# Tuning an antibody against a Bacteroidota DNA-binding protein

The starting design is an antibody Fv modelled against a DNA-binding protein from Bacteroidota, possibly just one domain of it. All structures and binding effects here are predicted, not measured.

Target: MNENITKDDLRQFRMTLLNDIIELLKDNATDKKQKIEALDWLRSRAIRRMMDISPATLQNLRVAGKIRYKKVLGSYYYKYADIQKLFQD

Starting design: VH: QVQLQQSGAEVKKPGESLKISCKGSGYTLTYYSFGWVRQMPGKGLEWMGIIYPNLDLTRYSPSFQGQVTISADKSISTAYMQWSSLKASDTAMYYCARQPWGRGPGKKKKDGDKDNIWGQGTMVTVSS VL: DIQMTQSPSTLSASVGDRVTITCRASQSIDSDLAWYQQKPGKAPKLLIYQASNLQSGVPSRFSGSESGTEFTLTISSLQPDDFATYYCQQDYTDPYTFGQGTKLEIK

Predicted structure:
């Protein structure tokens, strides 16, 4: 069997692991906020829970090109900085 | 207790144009969306589309794409629906609903609050 | 498009009865389902959001539950004010489809 690991595989693993860790910290709002602000990319579930953005709204933002995104292992991840800009006056 | 104010009932003939409105109370609708719902006489509810005024973003149900135009004027907190040429099959009650589409990262979630506010509806009758 | 199949279409019941209305999604929608009550000539009123959360100001005799793609609205002890038409709506992905409705009538 040929099961070579690429740099992109490691990058994807890191991103999914960091998002999983953030979800496990949900009862510590201060620590969770600091870790989320350090993250480059957030999974849809994290954004929905933290900012009350519905999956439908995220889809609309993605389709309209309003936020940067990437699809990793069947899940959408969004550039956190772009989402933050939506709430800045 | 808070309700969106929709424009009054309309009686029209086929081929005429129409623009109806839905006005929110208050000055700022920064993070709200306006959804439109149709209810044909004796029928159920149909989702037509949604507008995010502060994002310049509008989405339509495939069944209504190209049939209506949804727009907004955020300076007066008002959403619109417009037909260029009405058909008899456009006879229906039209509701708008406003809801928040997101909360900023530094804002706390209020317990029990769900800001889902509906207008009273606009009856549109199209008959020859 | 996600189809929302609601049952029954019409339900006759008496004051004090326990009533259940079901809504089945054609695919997974997580918990992104709302229940609305509508009386003749009135706008829909939100009862339940995210499948099981009771909207503020709604009586506690209303409750919602889910199992897989099946969602249930329950009224534990029917009151005269509860005779209306009930709709489910998925808000998981556009188009945000409604069920066809359940008319709850006095027996």
């Amino acid at each position: 069997m040929n099961e070579n690991i690429t740099k992109d595989d490691l990058r994807q693993f890191r991103m999914t692991l960091l998002n999983d860790i953030i979800e496990l910290l949900k009862d510590n709002a201060t620590d969770k906020k600091q870790k989320i602000e350090a993250l480059d990319w957030l999974r849809s579930r994290a954004i929905r829970r933290m900012m009350d953005i519905s999956p439908a709204t995220l889809q609309n933002l993605r389709v309209a090109g309003k936020i940067r995104y990437k699809k990793v292992l069947g899940s959408y991840y969004y550039k956190y900085a772009d989402i933050q800009k939506l709430f800045q006056d | 207790q808070v309700q969106l104010q929709q424009s009054g009932a309309e009686v029209k003939k086929p081929g005429e144009s129409l623009k109806i409105s839905c006005k929110g109370s208050g000055y700022t609708l920064t993070y709200y969306s306006f959804g439109w719902v149709r209810q044909m006489p004796g029928k159920g509810l149909e989702w037509m589309g949604i507008i995010y005024p502060n994002l310049d973003l509008t989405r339509y149900s495939p069944s209504f794409q190209g049939q209506v135009t949804i727009s907004a004027d955020k300076s007066i907190s008002t959403a619109y629906m417009q037909w260029s040429s009405l058909k008899a099959s456009d006879t229906a009650m039209y509701y708008c609903a406003r809801q928040p589409w997101g909360r900023g990262p530094g804002k706390k979630k209020k317990d029990g609050d769900k800001d889902n506010i509906w207008g009273q509806g606009t009856m549109v009758t199209v008959s020859s | 498009d996600i189809q929302m199949t609601q049952s029954p279409s019409t339900l006759s019941a008496s004051v004090g009865d326990r009533v259940t209305i079901t809504c089945r999604a054609s695919q997974s929608i997580d918990s992104d389902l709302a229940w609305y009550q509508q009386k003749p000539g009135k706008a829909p009123k939100l009862l339940i959001y995210q499948a099981s959360n009771l909207q503020s100001g709604v009586p506690s005799r209303f409750s919602g539950s889910e199992s897989g793609t099946e969602f249930t609205l329950t009224i534990s002890s029917l009151q005269p004010d509860d005779f209306a038409t009930y709709y489910c709506q998925q808000d998981y992905t556009d188009p945000y489809t409604f069920g066809q409705g359940t008319k709850l009538e006095i027996k």

H: and L: mark the antibody's heavy and light chains, each numbered sequentially. Target residues have no prefix.

The Fv sits on a mostly helical surface. CDR-H3 lies against M50, M51, the loop residue D52 and a hydrophobic patch at L86 and F87, while CDR-H2 meets T57, N60 and K66. The light chain covers R48, P55, A56 and Q59. Each candidate is compared with the reference, the best design so far.

## H:R103I

Is H:R103I worth keeping? No, predicted binding declines. This CDR-H3 arginine hydrogen-bonds to the M50 and M51 backbone and salt-bridges D52. The candidate has no reliable pose, but isoleucine's lack of a polar side chain is a plausible cause.

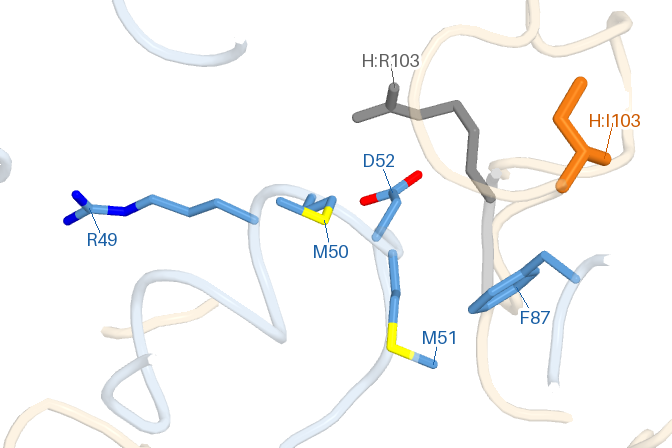
H:R103I near M50, M51 and D52, with the old side chain gray, the new one orange and target residues blue. These views use one predicted model apiece and draw its polar contacts as dashes; a bond that most other predictions lack is treated as absent in the text.

## H:N54Q

Does H:N54Q reduce affinity? No, predicted affinity holds. The CDR-H2 asparagine only grazes L86 and glutamine finds no lasting contact, so little seems to be at stake.

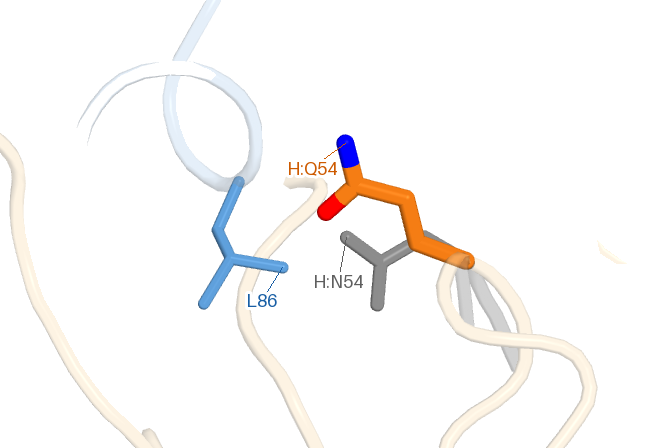
H:N54Q beside L86.

## L:Y96F

Would L:Y96F help or hurt? Neither, the model suggests. Both rings rest on A56 from CDR-L3, so the hydroxyl appears dispensable.

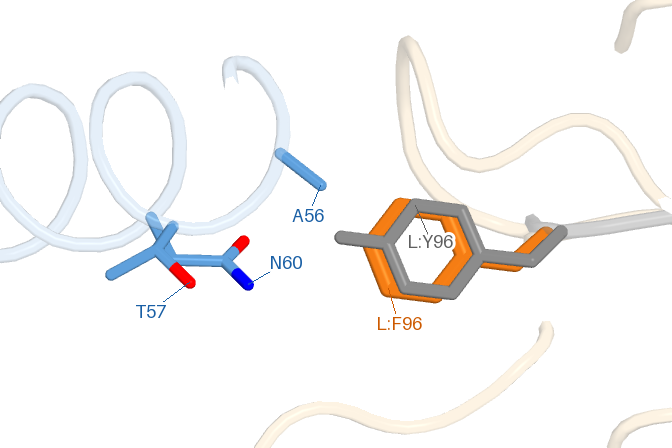
L:Y96F with A56, T57 and N60.

## H:G104N

Does H:G104N weaken binding? No, predicted binding looks unaffected. Where the CDR-H3 glycine brushed F87, asparagine packs against it and hydrogen-bonds to its backbone. H:K107 also pairs with D89, and H:P105 trades F87 for M50. The added contacts bring no evident benefit, so the starting design remains the reference.

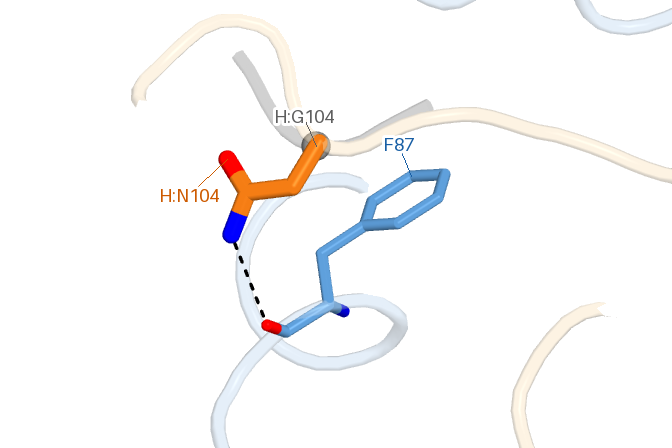
H:G104N beside F87.

## H:Y52F/H:P105S

Does H:Y52F/H:P105S improve affinity? No, predicted affinity drops. H:Y52 hydrogen-bonds to T57 and N60, which phenylalanine's side chain cannot do, and H:P105 packs on M51 and F87, where serine offers less nonpolar surface. The candidate's pose is uncertain, and either substitution could be responsible.

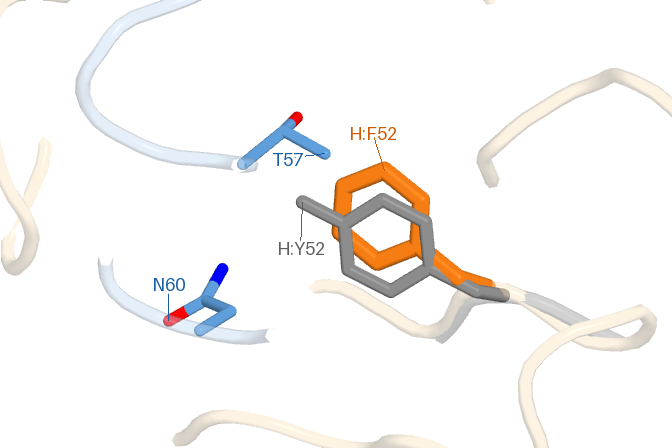
H:Y52F near T57 and N60, with the candidate laid onto the reference pose.

## H:K109Y

Would H:K109Y be worth adopting? Yes, predicted binding improves, and this becomes the reference. In CDR-H3, the lysine's salt bridge to D52 gives way to a tyrosine that both hydrogen-bonds and packs there. That combination apparently outweighs losses nearby: H:R103 gives up its own salt bridge to D52, and H:P105 leaves F87.

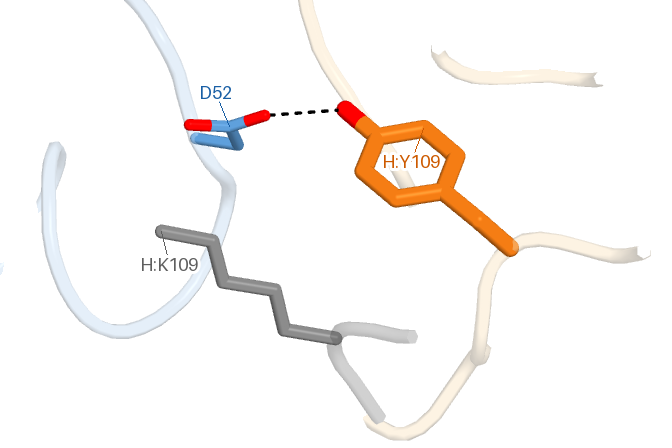
H:K109Y at D52, with the old binder laid onto the new pose.

## H:Y109F

Does H:Y109F reduce affinity? Yes, in the model it does, so tyrosine stays. Phenylalanine still packs on D52 but loses the hydrogen bond. H:R103 regains its salt bridge and packing there, and L:D32 packs on P55, without making up the difference. The tyrosine hydroxyl therefore seems to matter.

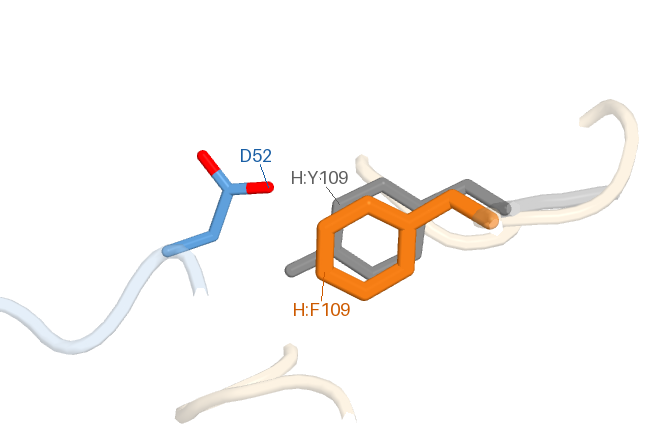
H:Y109F at D52, with the old binder laid onto the new pose.

## L:S31D

Would L:S31D help or hurt? It is predicted to help, and it joins the reference. The CDR-L1 serine has no stable contact, whereas aspartate salt-bridges R48. An idle position gains a charge that complements the target, which probably explains the improvement.

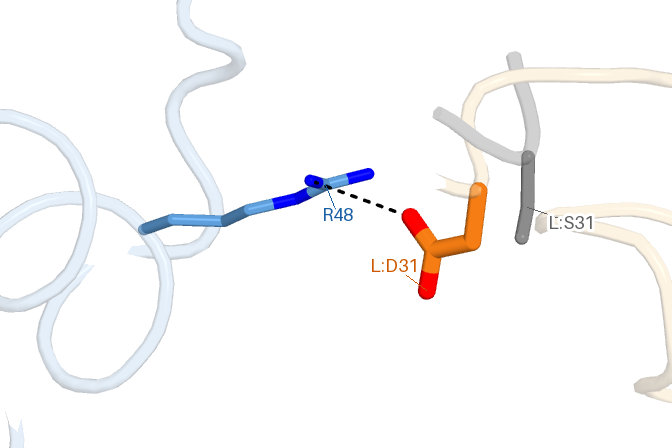
L:S31D beside R48.

## H:G102D

Does H:G102D weaken binding? Yes, predicted binding falls sharply. This CDR-H3 glycine lightly touches M51, D52, I53 and F87. The candidate cannot be placed confidently, but an aspartate may crowd that spot, repel D52 or disturb the loop's shape.

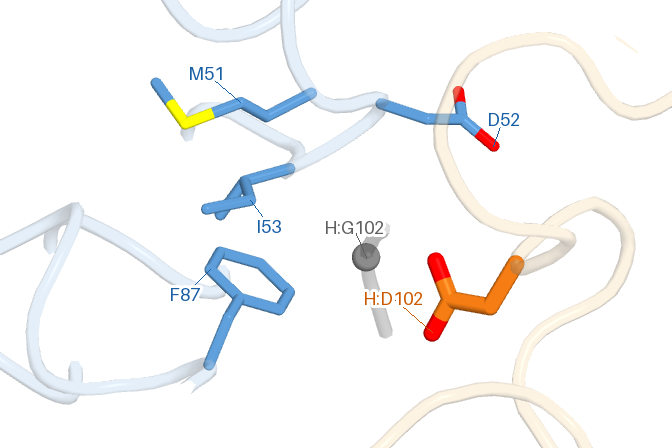
H:G102D among M51, D52, I53 and F87, with the candidate laid onto the reference pose.

## H:R59D/H:P105I

Does H:R59D/H:P105I improve affinity? No, predicted affinity drops steeply. In CDR-H2, aspartate keeps the arginine's packing on N60 and adds a hydrogen bond. Isoleucine extends the proline's M51 contact to M50 and Y80. Elsewhere, H:L57 gains A64 and H:K114 pairs with D52, while hydrogen bonds from H:R103 to M50 and L:Y96 to N60 disappear. These mixed changes don't explain so large a fall, and neither substitution can be singled out.

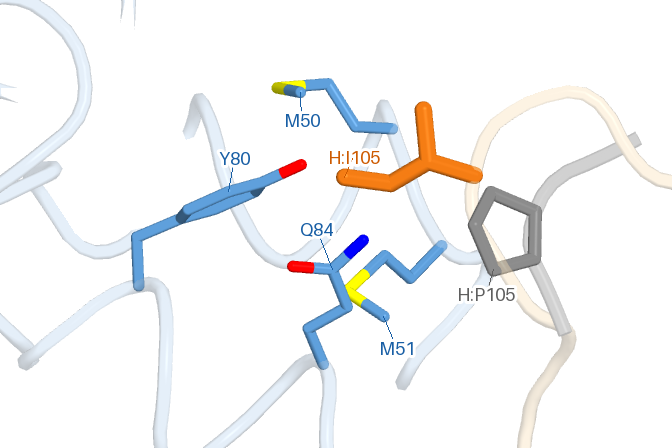
H:P105I with M50, M51, Y80 and Q84.

## H:G104P/L:D32L

Is H:G104P/L:D32L worth keeping? Yes, predicted binding improves, and both enter the reference. Proline packs on F87, which glycine only skimmed, and may stiffen CDR-H3. In CDR-L1, leucine swaps the aspartate's salt bridge with R48 for packing on R48 and P55, perhaps affordable because L:D31 supplies the charge. L:Y92 also gains a backbone hydrogen bond to A56. The credit belongs to the pair, as neither is tested alone.

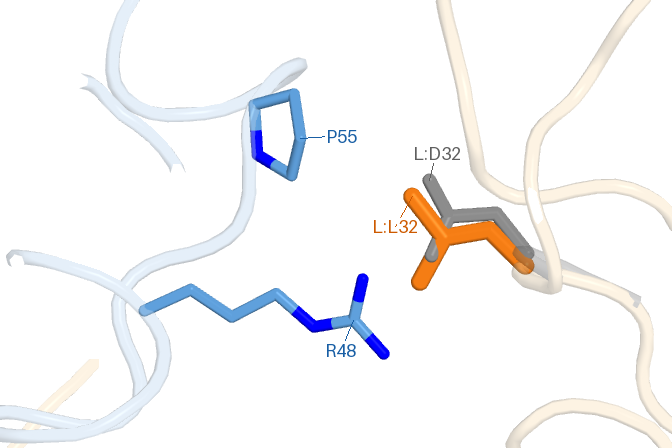
L:D32L with R48 and P55, with the old binder laid onto the new pose.

## L:Y92H

Does L:Y92H reduce affinity? No, predicted affinity is much the same, and the reference stands. Histidine keeps this CDR-L3 position's backbone hydrogen bond to A56 and adds packing on P55, while L:T93 loses its hydrogen bond to Q59. Gain and loss may cancel.

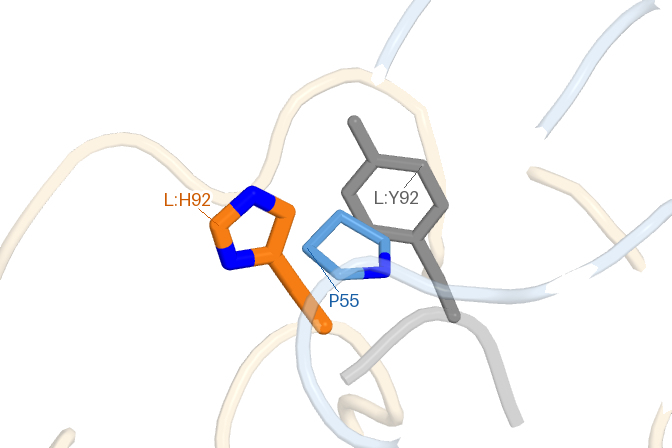
L:Y92H beside P55.

## H:Y31F/L:Y92H

Would H:Y31F/L:Y92H help or hurt? Neither, by prediction. In CDR-H1, phenylalanine keeps the tyrosine's packing on F87 but drops the hydrogen bond to its backbone. The histidine repeats its trade, with P55 gained and the neighboring Q59 bond lost.

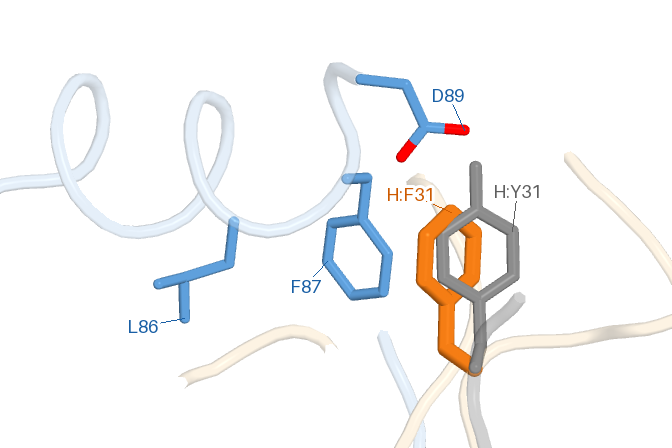
H:Y31F near L86, F87 and D89, with the old binder laid onto the new pose.

## H:Y31F

Does H:Y31F alone weaken binding? No, modelled binding looks unaffected. Again the ring stays on F87 without the hydrogen bond, suggesting that this hydroxyl, unlike that of H:Y109, contributes little.

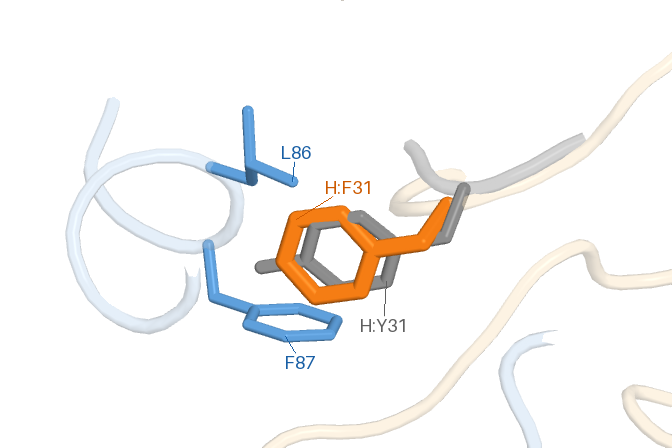
H:Y31F beside L86 and F87.

## H:Y31L/H:L57I

Does H:Y31L/H:L57I improve affinity? No, predicted affinity is steady. Leucine also packs on F87 without the hydrogen bond, so a ring may be unnecessary. In CDR-H2, isoleucine keeps the contacts with N60 and L61 and adds A64 and K66. The pair offers no advantage over the reference.

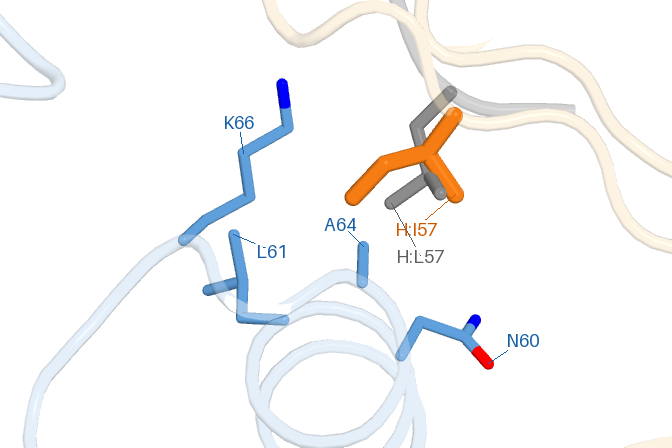
H:L57I with N60, L61, A64 and K66.

## H:L55N

Would H:L55N be worth adopting? No, predicted binding declines severely. This CDR-H2 leucine packs on L86 while its backbone hydrogen-bonds to K66. No trustworthy pose emerges for asparagine, but a polar amide is probably a poor partner for L86.

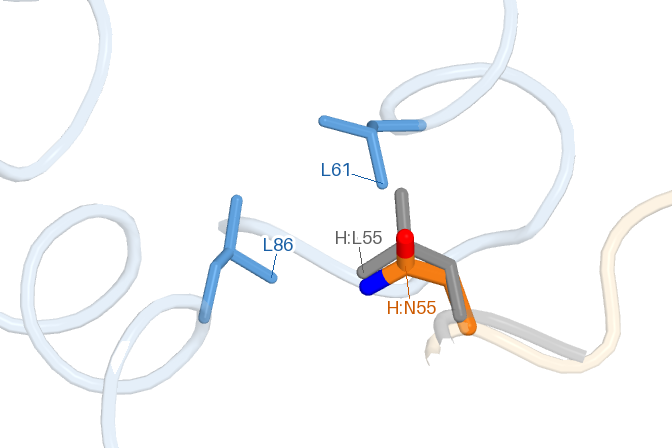
H:L55N near L61 and L86, with the candidate laid onto the reference pose.

## L:D91Q

Does L:D91Q reduce affinity? No, the prediction is essentially unchanged, and the reference stays. Aspartate and glutamine both just skim A56 from CDR-L3, so this charge seems unimportant.

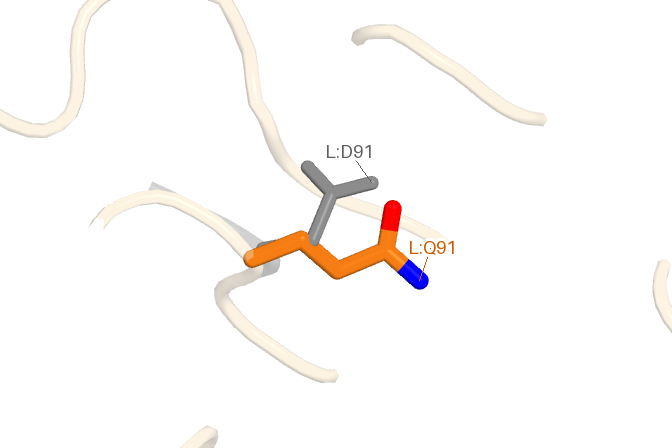
L:D91Q, with no target residue close enough to draw.

## The resulting design

The best design carries H:G104P/H:K109Y/L:S31D/L:D32L. It is predicted to bind far better than the start, with moderate confidence in the modelled interface.

Final design: VH: QVQLQQSGAEVKKPGESLKISCKGSGYTLTYYSFGWVRQMPGKGLEWMGIIYPNLDLTRYSPSFQGQVTISADKSISTAYMQWSSLKASDTAMYYCARQPWGRPPGKKYKDGDKDNIWGQGTMVTVSS VL: DIQMTQSPSTLSASVGDRVTITCRASQSIDDLLAWYQQKPGKAPKLLIYQASNLQSGVPSRFSGSESGTEFTLTISSLQPDDFATYYCQQDYTDPYTFGQGTKLEIK

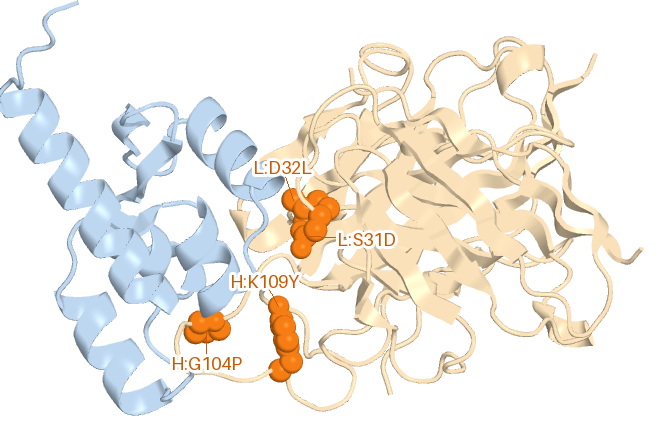
The final complex, with the target pale blue, the binder pale orange and side chains that differ from the start as orange spheres.

## What this target wants

Around M50 to D52, the predictions favor arginine at H:103, glycine at H:102 and a tyrosine at H:109 that both packs and hydrogen-bonds. At R48 they favor an acid at L:31, with leucine at L:32 supported only together with proline at H:104.

For L86 and F87, they favor nonpolar packing, especially from leucine at H:55. H:W101 also covers this patch but is untested, and H:31 tolerates tyrosine, phenylalanine or leucine. CDR-L3 holds A56 and accepts the changes tried at L:91, L:92 and L:96 without gaining from them.

The predictions argue against isoleucine at H:103, aspartate at H:102, asparagine at H:55 and removing the H:Y109 hydroxyl. H:Y52, H:R59 and H:P105 are safest left alone, though the evidence comes only from paired substitutions.